Target, a BrnT family toxin from an Acidobacteriota bacterium: MIFDWDENKERANIKNHDGITFEEASSAIQDDFVLEEYDDAHSTAYEKRFACIEEAGRKTLYVVYAVRGENAENEIYRIVSARLAEPEERETYERAKFNSGYFG

Starting antibody Fv, heavy and light variable domains: VH: QVQLVQSGAEVKKPGSSVKVSCKASGGTFSDHAISWVRQAPGQGLEWMGGIVPKHFRRNYAQKFQGRVTITADESTSTAYMELSSLRSEDTAVYYCARDDYTDPKNIQYVYYRLAIWGQGTTVTVSS VL: QSALTQPASVSASPGQSITISCTGTSSDVKRYVPRSWYQQHPGKAPKLLIFDVSKRPSGVSHRFSGSKSGNTASLTISGLQAEDEADYYCSSPGKIRTAVFGTGTKVTVL

Predicted complex (target, then binder):
């Protein structure tokens, strides 16, 4: 996976979202368990958007990213925003991990 | 229910490429992951990669990265796997397979819960 | 080396129970935890028997059960029947958004 982002958007994200960096978010996207949803309303023919819930160290993050998929060998994951997951989002994530048999 | 029908057997020379098709019928296509799994004669199953057609989400096993290309055409409900720089050890049966989730929200898990399988395509690589 | 190791073969008589193990590598316990099982008869495509460690798809006999302890999953076949003679594969997530299969186990019904 190759990650990319707009530095101005990261700077705004840090200011608006508890200092969460896109580097943290990119590291968490590579975690073993990610709960992800496709955002049809904000997707185009050439760029697909997703929202996911993931762990980054001790934090649970809500991350929005886009994928451009025309070249099957060169997928780029562009991070759009990242924030701490809300309590209900965290509970949904932990329930999904339990139900999948992730921990057993 | 959903059926996956694959293209016919292929005989190829070393160094060439092969492109196998997998057509879905009797159900939805675009929201489901299509995986490609191969099996060499007398050997085990080997996951090669997969795609979610609507999402452009593609993932490849590291062993095949750079040689395999997986694509999908939503208008024909068909997935494709192309393997390049063929060698004799690429002789195998190639399967397409699909998850059976009704709402595939967790892409990580759609690739190992393969409920629906194509019939397989034999590819023979010989000089 | 395969990330999921299974015994090469297991045999038993009709009516007996057998258990097939599938063990992930210890270097990454989260990633290589087996969660599904497949049955494959000669010349046929694999069939999903177990997913999410212990769940059976509709139409799969209750004679097949799955369990897990640590990074080892087990498939148990109770009341062994002749048609259970096949190859069996476990599967787990690999790297993010990938999958791996186990080495495979040939079950012989004596």
């Amino acid at each position: 996976m190759i990650f990319d982002w707009d530095e101005n958007k990261e700077r705004a994200n840090i200011k608006n979202h508890d200092g969460i960096t896109f580097e943290e978010a990119s590291s968490a996207i590579q975690d073993d368990f990610v709960l992800e949803e496709y955002d049809d309303a904000h997707s185009t023919a050439y760029e697909k958007r997703f929202a996911c819930i993931e762990e980054a160290g001790r934090k649970t993050l809500y991350v929005v990213y886009a994928v451009r998929g025309e070249n099957a060998e060169n997928e780029i994951y562009r991070i759009v925003s990242a924030r701490l997951a809300e309590p209900e989002e965290r509970e949904t994530y932990e329930r999904a991990k339990f139900n999948s048999g992730y921990f057993g | 229910q959903v059926q996956l029908v694959q293209s016919g057997a292929e005989v190829k020379k070393p160094g060439s490429s092969v492109k196998v098709s997998c057509k879905a019928s009797g159900g939805t296509f675009s929201d489901h992951a299509i995986s490609w799994v191969r099996q060499a004669p007398g050997q085990g199953l080997e996951w090669m990669g997969g795609i979610v057609p609507k999402h452009f989400r593609r993932n490849y096993a590291q062993k095949f990265q750079g040689r395999v290309t997986i694509t999908a055409d939503e208008s024909t409900s068909t997935a494709y796997m192309e393997l390049s720089s063929l060698r004799s050890e690429d002789t195998a049966v190639y399967y397409c397979a699909r998850d059976d989730y009704t709402d595939p929200k967790n892409i990580q898990y759609v690739y190992y819960r393969l409920a629906i399988w194509g019939q397989g395509t034999t590819v023979t690589v010989s000089s | 080396q395969s990330a999921l190791t299974q015994p090469a073969s297991v045999s038993a008589s009709p009516g007996q129970s057998i258990t097939i193990s599938c063990t992930g590598t210890s270097s990454d316990v989260k990633r290589y935890v087996p969660r599904s099982w497949y049955q494959q008869h000669p010349g046929k495509a694999p069939k999903l028997l177990i997913f999410d460690v212990s769940k059976r798809p509709s139409g799969v006999s209750h004679r097949f059960s799955g369990s897990k302890s640590g990074n080892t999953a087990s498939l148990t076949i109770s009341g062994l029947q002749a048609e259970d003679e096949a190859d069996y594969y476990c599967s787990s997530p690999g790297k993010i958004r990938t999958a791996v299969f186990g080495t495979g186990t040939k079950v012989t019904v004596l």

In the starting model, heavy-chain CDR-H2 lay against a target surface that mixed aromatic residues (Tyr38, Phe50, Tyr77) with acidic ones (Glu36, Asp40). The light-chain loops reached the target's Gln30, Asp32 and C-terminal tail. Residues are numbered sequentially along each chain. All structures and binding effects here came from computation, with nothing measured.

The first trial, heavy-chain R58Y, was a predicted regression from the working design. Arg58 had rested against target Ala72 and made a backbone hydrogen bond to Glu75. The variant could not be placed reliably, but a rigid ring may have suited this acidic edge less than a flexible, positive side chain.

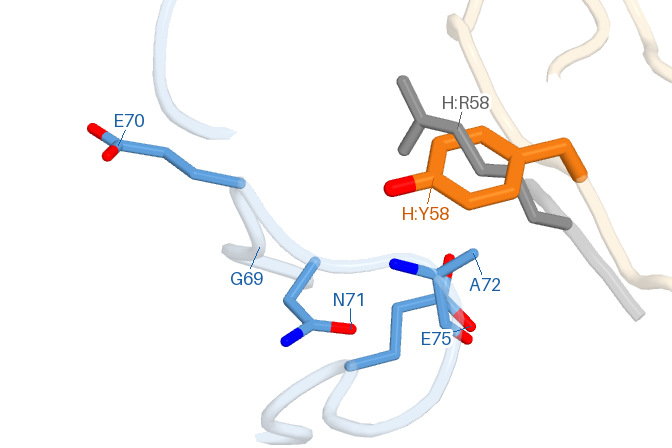
Heavy-chain R58Y is shown near target Ala72 and Glu75, with the old side chain gray, the new one orange and target residues blue. Throughout, dashed lines are the polar contacts of just the one model drawn; a bond that most other predictions lack is treated as absent in the text.

In the model, light-chain D52Q appeared to leave the binder worse at binding. Asp52 of CDR-L2 had touched target Ser100. Glutamine removed a charge and added length, but with no dependable pose, the cause remained unclear.

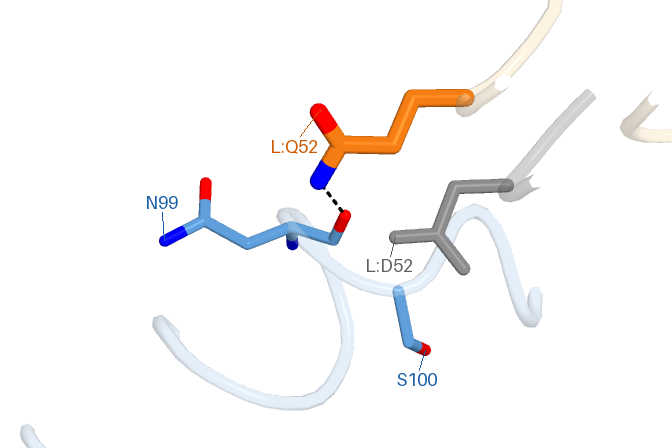
Light-chain D52Q is shown with target Asn99 and Ser100.

Heavy-chain R57Y + Q108W with light-chain K30I looked like a step backward in the prediction. Heavy-chain Arg57 had formed a salt bridge with target Glu36, hydrogen-bonded to Tyr65 and lain against Phe50, Val67 and Tyr77. Heavy-chain Gln108 had grazed target Phe33 and Val34, and light-chain Lys30 had met target Tyr102. No convincing pose emerged. Losing the salt bridge was a plausible cause, though the swaps could not be separated.

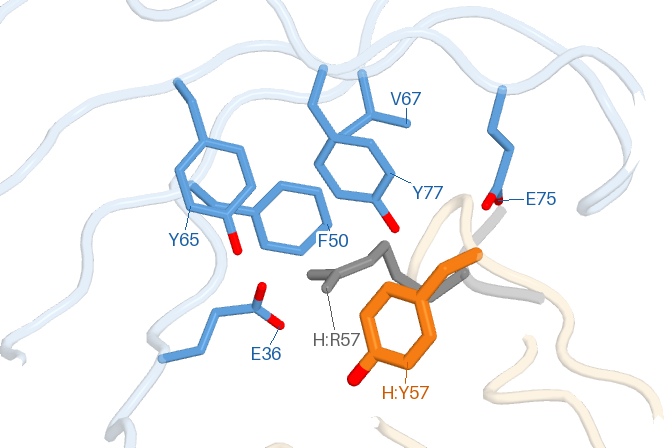
Heavy-chain R57Y is shown among target Glu36, Phe50, Tyr65 and Tyr77.

Carrying heavy-chain V52I + K54F + F56W, the binder was predicted to bind better than the working design. Position 52 made no lasting target contact before or after. Phe54 kept lysine's packing against target Tyr38 and its backbone hydrogen bond to Lys48, but gave up the salt bridge to Asp40. Trp56 still met target Tyr46, Lys48 and Gly69, trading Ala45 for Val67, Arg68 and Ala72.

The pose shifted, bringing heavy-chain Lys105 into a backbone hydrogen bond with target Tyr38 and loosening some light-chain contacts with the tail. Tryptophan's broader ring may have helped, but credit belonged to the set, which entered the working design together.

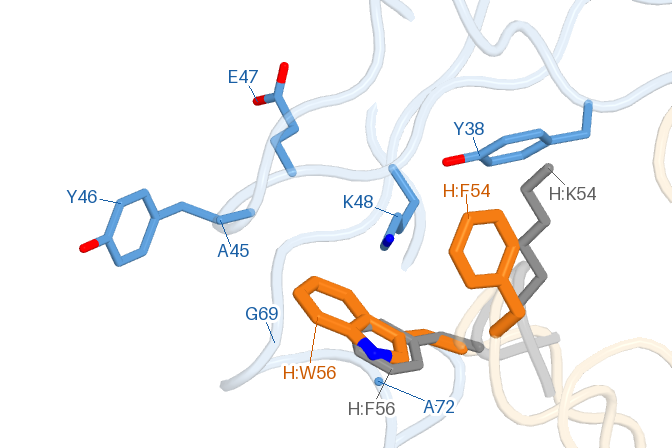
Heavy-chain F56W and K54F are shown with target Tyr38, Tyr46, Lys48, Gly69 and Ala72.

Incorporating heavy-chain R57W was expected to reduce affinity. Arg57 had been pairing with target Glu36, hydrogen-bonding to Tyr65 and touching Met1 and Tyr77. The variant had no trustworthy pose. This lone swap suggested that aromatic bulk could not replace a long, positive side chain here, even with aromatic neighbors.

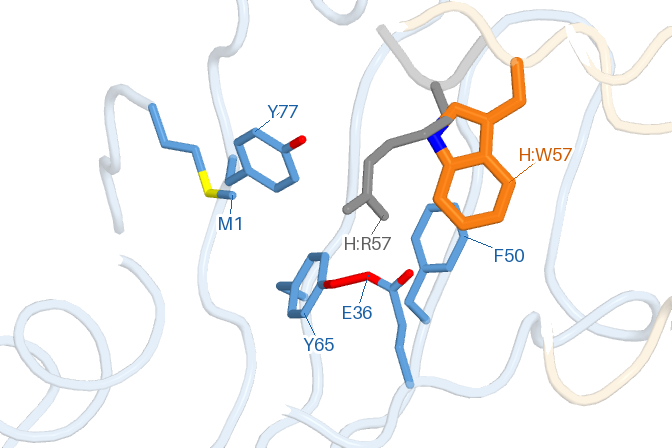
Heavy-chain R57W is shown with target Met1, Glu36, Tyr65 and Tyr77.

The next trial, heavy-chain Y109H, registered as essentially no change in predicted binding. Tyr109 of CDR-H3 had only brushed target Ala96, and histidine found no stable partner. There was apparently little to lose, and tyrosine stayed.

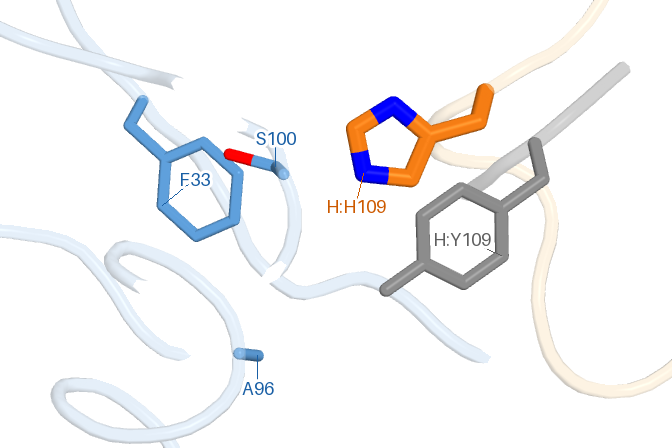
Heavy-chain Y109H is shown near target Phe33, Ala96 and Ser100.

In the model, heavy-chain W56R + Q108D with light-chain I96F appeared to leave the binder far worse at binding. Heavy-chain Trp56 had covered the target patch around Lys48 and Gly69. Heavy-chain Gln108 had hydrogen-bonded to the backbone of target Val34 and Glu36, while light-chain Ile96 had met target Met1 and Gln30. No reliable pose remained. Arginine may have been unwelcome beside target Lys48 and Arg68, and aspartate lacks glutamine's hydrogen-bond donor, but neither explanation was tested alone.

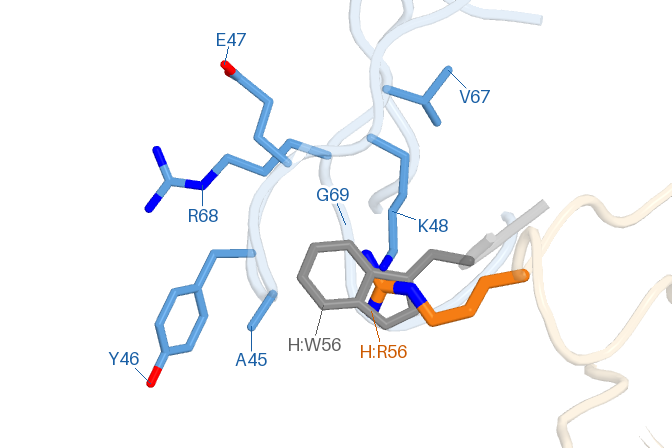
Heavy-chain W56R is shown with target Tyr46, Lys48, Arg68 and Gly69.

Light-chain I96L looked like a wash in the prediction. Leucine kept isoleucine's contact with target Gln30 but lost Met1, and heavy-chain Arg58 lost a backbone hydrogen bond to target Tyr77. This CDR-L3 position seemed to accept either similarly sized aliphatic side chain. The working design kept isoleucine.

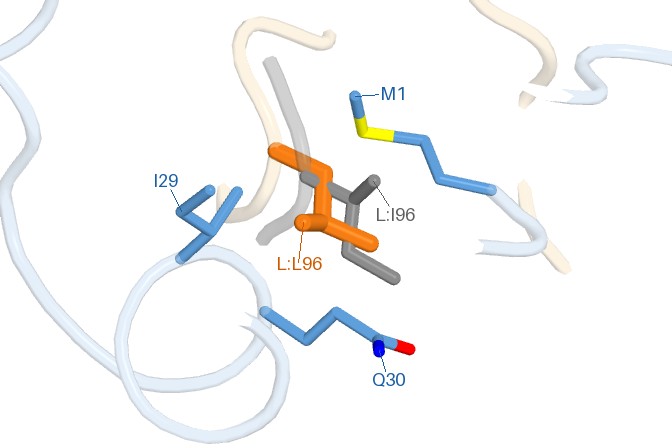
Light-chain I96L is shown with target Met1, Ile29 and Gln30.

With heavy-chain R57P + R58N + N106G, the binder was predicted to bind far worse than the working design. Arg57 had held target Glu36, Arg58 had contacted Glu73 and Tyr77, and Asn106 had skimmed Glu36 and Glu37. The model found no secure placement. Removing both positive charges from an acidic surface probably hurt, and proline and glycine may also have altered the loops' shapes.

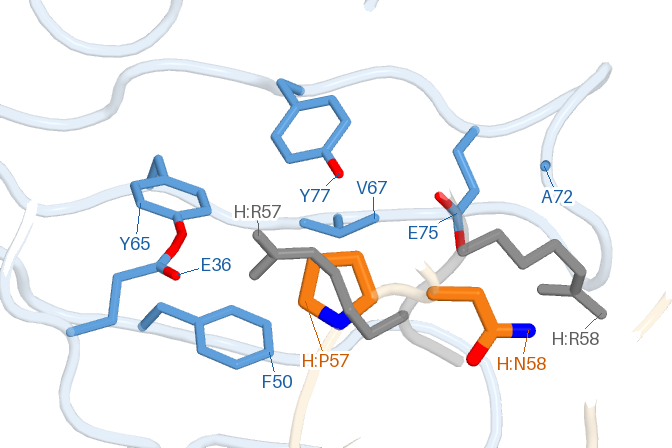
Heavy-chain R57P and R58N are shown with target Glu36, Ala72, Glu75 and Tyr77.

Introducing heavy-chain H55F was expected to boost affinity. Phenylalanine lay against target Tyr38 and Phe50, as histidine had, so a less polar ring probably suited these aromatic partners better. The backbone hydrogen bond to target Tyr38 passed from heavy-chain Lys105 to Pro104. Heavy-chain Trp56 and Ile107 gained contacts with target Glu47 and Glu37, respectively, while heavy-chain Arg57 and Arg58 lost hydrogen bonds. The swap joined the working design.

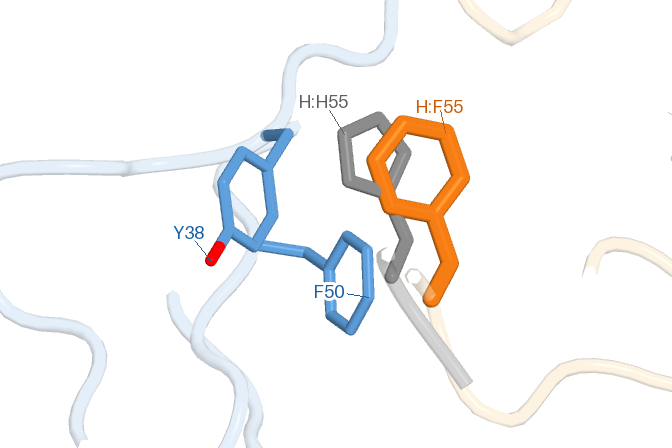
Heavy-chain H55F is shown with target Tyr38 and Phe50.

Heavy-chain W56A with light-chain K95E + I96L came out as a large predicted regression. Alanine removed the ring that had spanned target Tyr46 to Lys48 and Val67 to Gly69. Glutamate put a negative charge where light-chain Lys95 had paired with target Asp31. The variant's pose was uncertain. Because I96L, at the contact with target Gln30, had been tolerated earlier, the lost ring and reversed charge were the likelier causes.

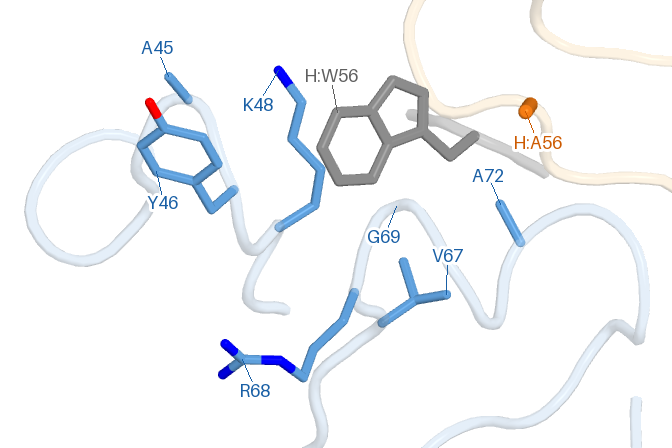
Heavy-chain W56A is shown with target Tyr46, Lys48, Val67 and Gly69, the variant laid onto the earlier design's pose.

In the model, heavy-chain R57G + R58K + Y109W appeared to weaken binding. Gly57 lost the salt bridge to target Glu36 and only grazed Tyr77. Lys58 added a salt bridge to target Glu73, which arginine had simply touched. Trp109 leaned on target Glu36, whereas tyrosine had brushed Phe33 and Ser100. The pose moved, gaining light-chain contacts with the tail but losing CDR-H3 hydrogen bonds to target Glu36 and Tyr38. The new contacts apparently did not repay these losses.

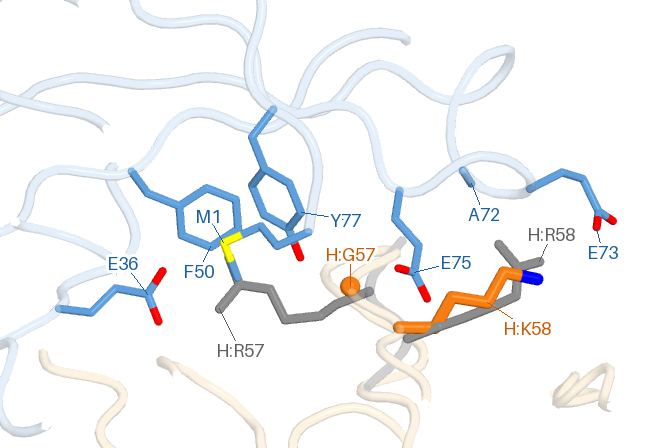
Heavy-chain R58K and R57G are shown with target Glu36, Glu73, Glu75 and Tyr77.

Heavy-chain F54R looked like an improvement in the prediction. Arginine gave up packing against target Tyr38, kept the backbone hydrogen bond to Lys48 and restored the salt bridge to Asp40 that the original lysine had made. Heavy-chain Ile107 now met target Tyr38, although light-chain Arg31 lost a salt bridge to target Asp32. Charge pairing seemed more valuable than a ring at position 54, hinting that the earlier triple swap had gained despite K54F. Arg54 was carried forward.

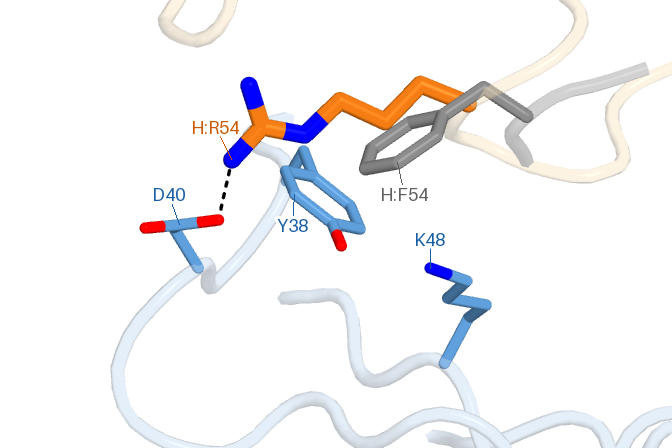
Heavy-chain F54R is shown with target Tyr38, Asp40 and Lys48.

Carrying heavy-chain D31N + R54F and light-chain V33G, the binder was predicted to bind far worse than the working design. Heavy-chain Phe54 returned to target Tyr38 at the cost of the Asp40 salt bridge. Heavy-chain position 31 had no persistent target contact either way, and light-chain Gly33 lost valine's faint touch on target Gly101. Heavy-chain Pro104 and Asn106 also lost backbone hydrogen bonds to the target. Undoing F54R probably explained part of the drop.

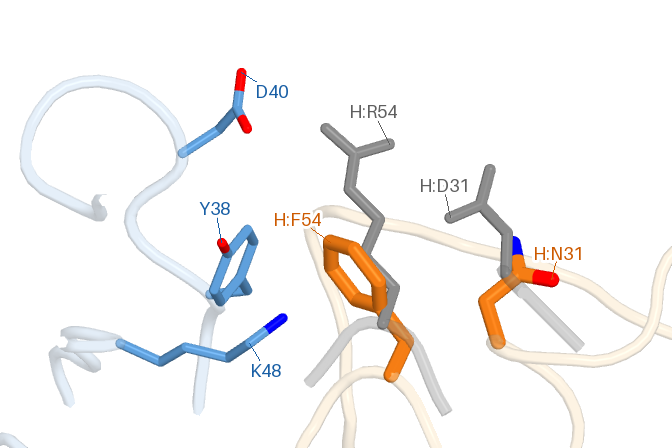
Heavy-chain R54F and D31N are shown with target Tyr38, Asp40 and Lys48.

Light-chain V33G by itself was expected to leave affinity about the same. The marginal contact with target Gly101 again disappeared and seemed dispensable. The preceding drop therefore pointed to the heavy-chain swaps, or to the combination. Valine was retained.

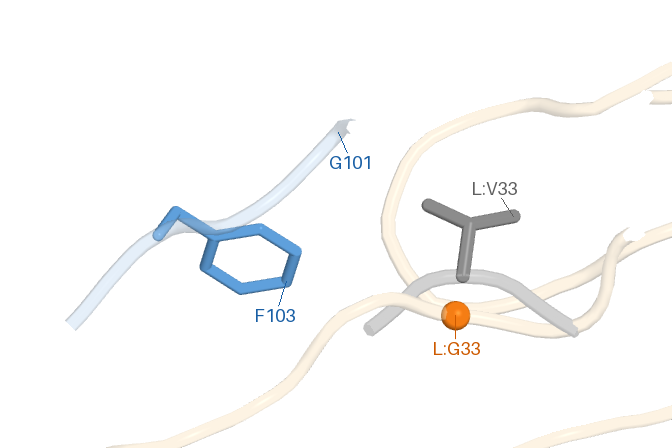
Light-chain V33G is shown near target Gly101 and Phe103.

The best design overall carried heavy-chain V52I + K54R + H55F + F56W: VH: QVQLVQSGAEVKKPGSSVKVSCKASGGTFSDHAISWVRQAPGQGLEWMGGIIPRFWRRNYAQKFQGRVTITADESTSTAYMELSSLRSEDTAVYYCARDDYTDPKNIQYVYYRLAIWGQGTTVTVSS VL: QSALTQPASVSASPGQSITISCTGTSSDVKRYVPRSWYQQHPGKAPKLLIFDVSKRPSGVSHRFSGSKSGNTASLTISGLQAEDEADYYCSSPGKIRTAVFGTGTKVTVL

It was predicted to bind far better than the starting antibody, with moderate confidence in the modelled interface.

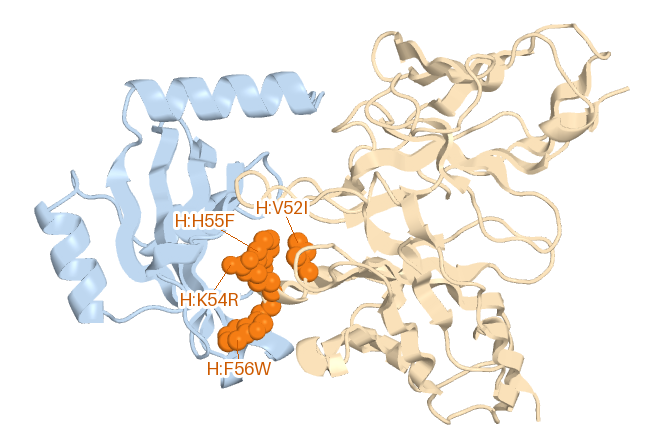
The whole final complex is shown with the target pale blue, the binder pale orange and side chains that differ from the start as orange spheres.

For this target, the predictions favored a heavy-chain CDR-H2 with positive charges flanking aromatic rings. Arg54 paired with target Asp40, Phe55 lay against Tyr38 and Phe50, and Arg57 paired with Glu36. Trp56 covered the target patch around Tyr46, Lys48 and Gly69, though its contribution was never isolated. Arginine was also preferred to tyrosine at heavy-chain position 58. Supporting these, CDR-H3 hydrogen-bonded to the backbone of target Glu36 and Tyr38, light-chain Arg97 shared target Glu36, and CDR-L1 held the tail.

The predictions argued against replacing heavy-chain Arg57, since every variant without it fared worse, and against light-chain D52Q. Small or charged residues at heavy-chain position 56 also looked risky, although they were tried only in combinations. Single swaps at the fringe, at heavy-chain 109 and light-chain 33 and 96, made little predicted difference.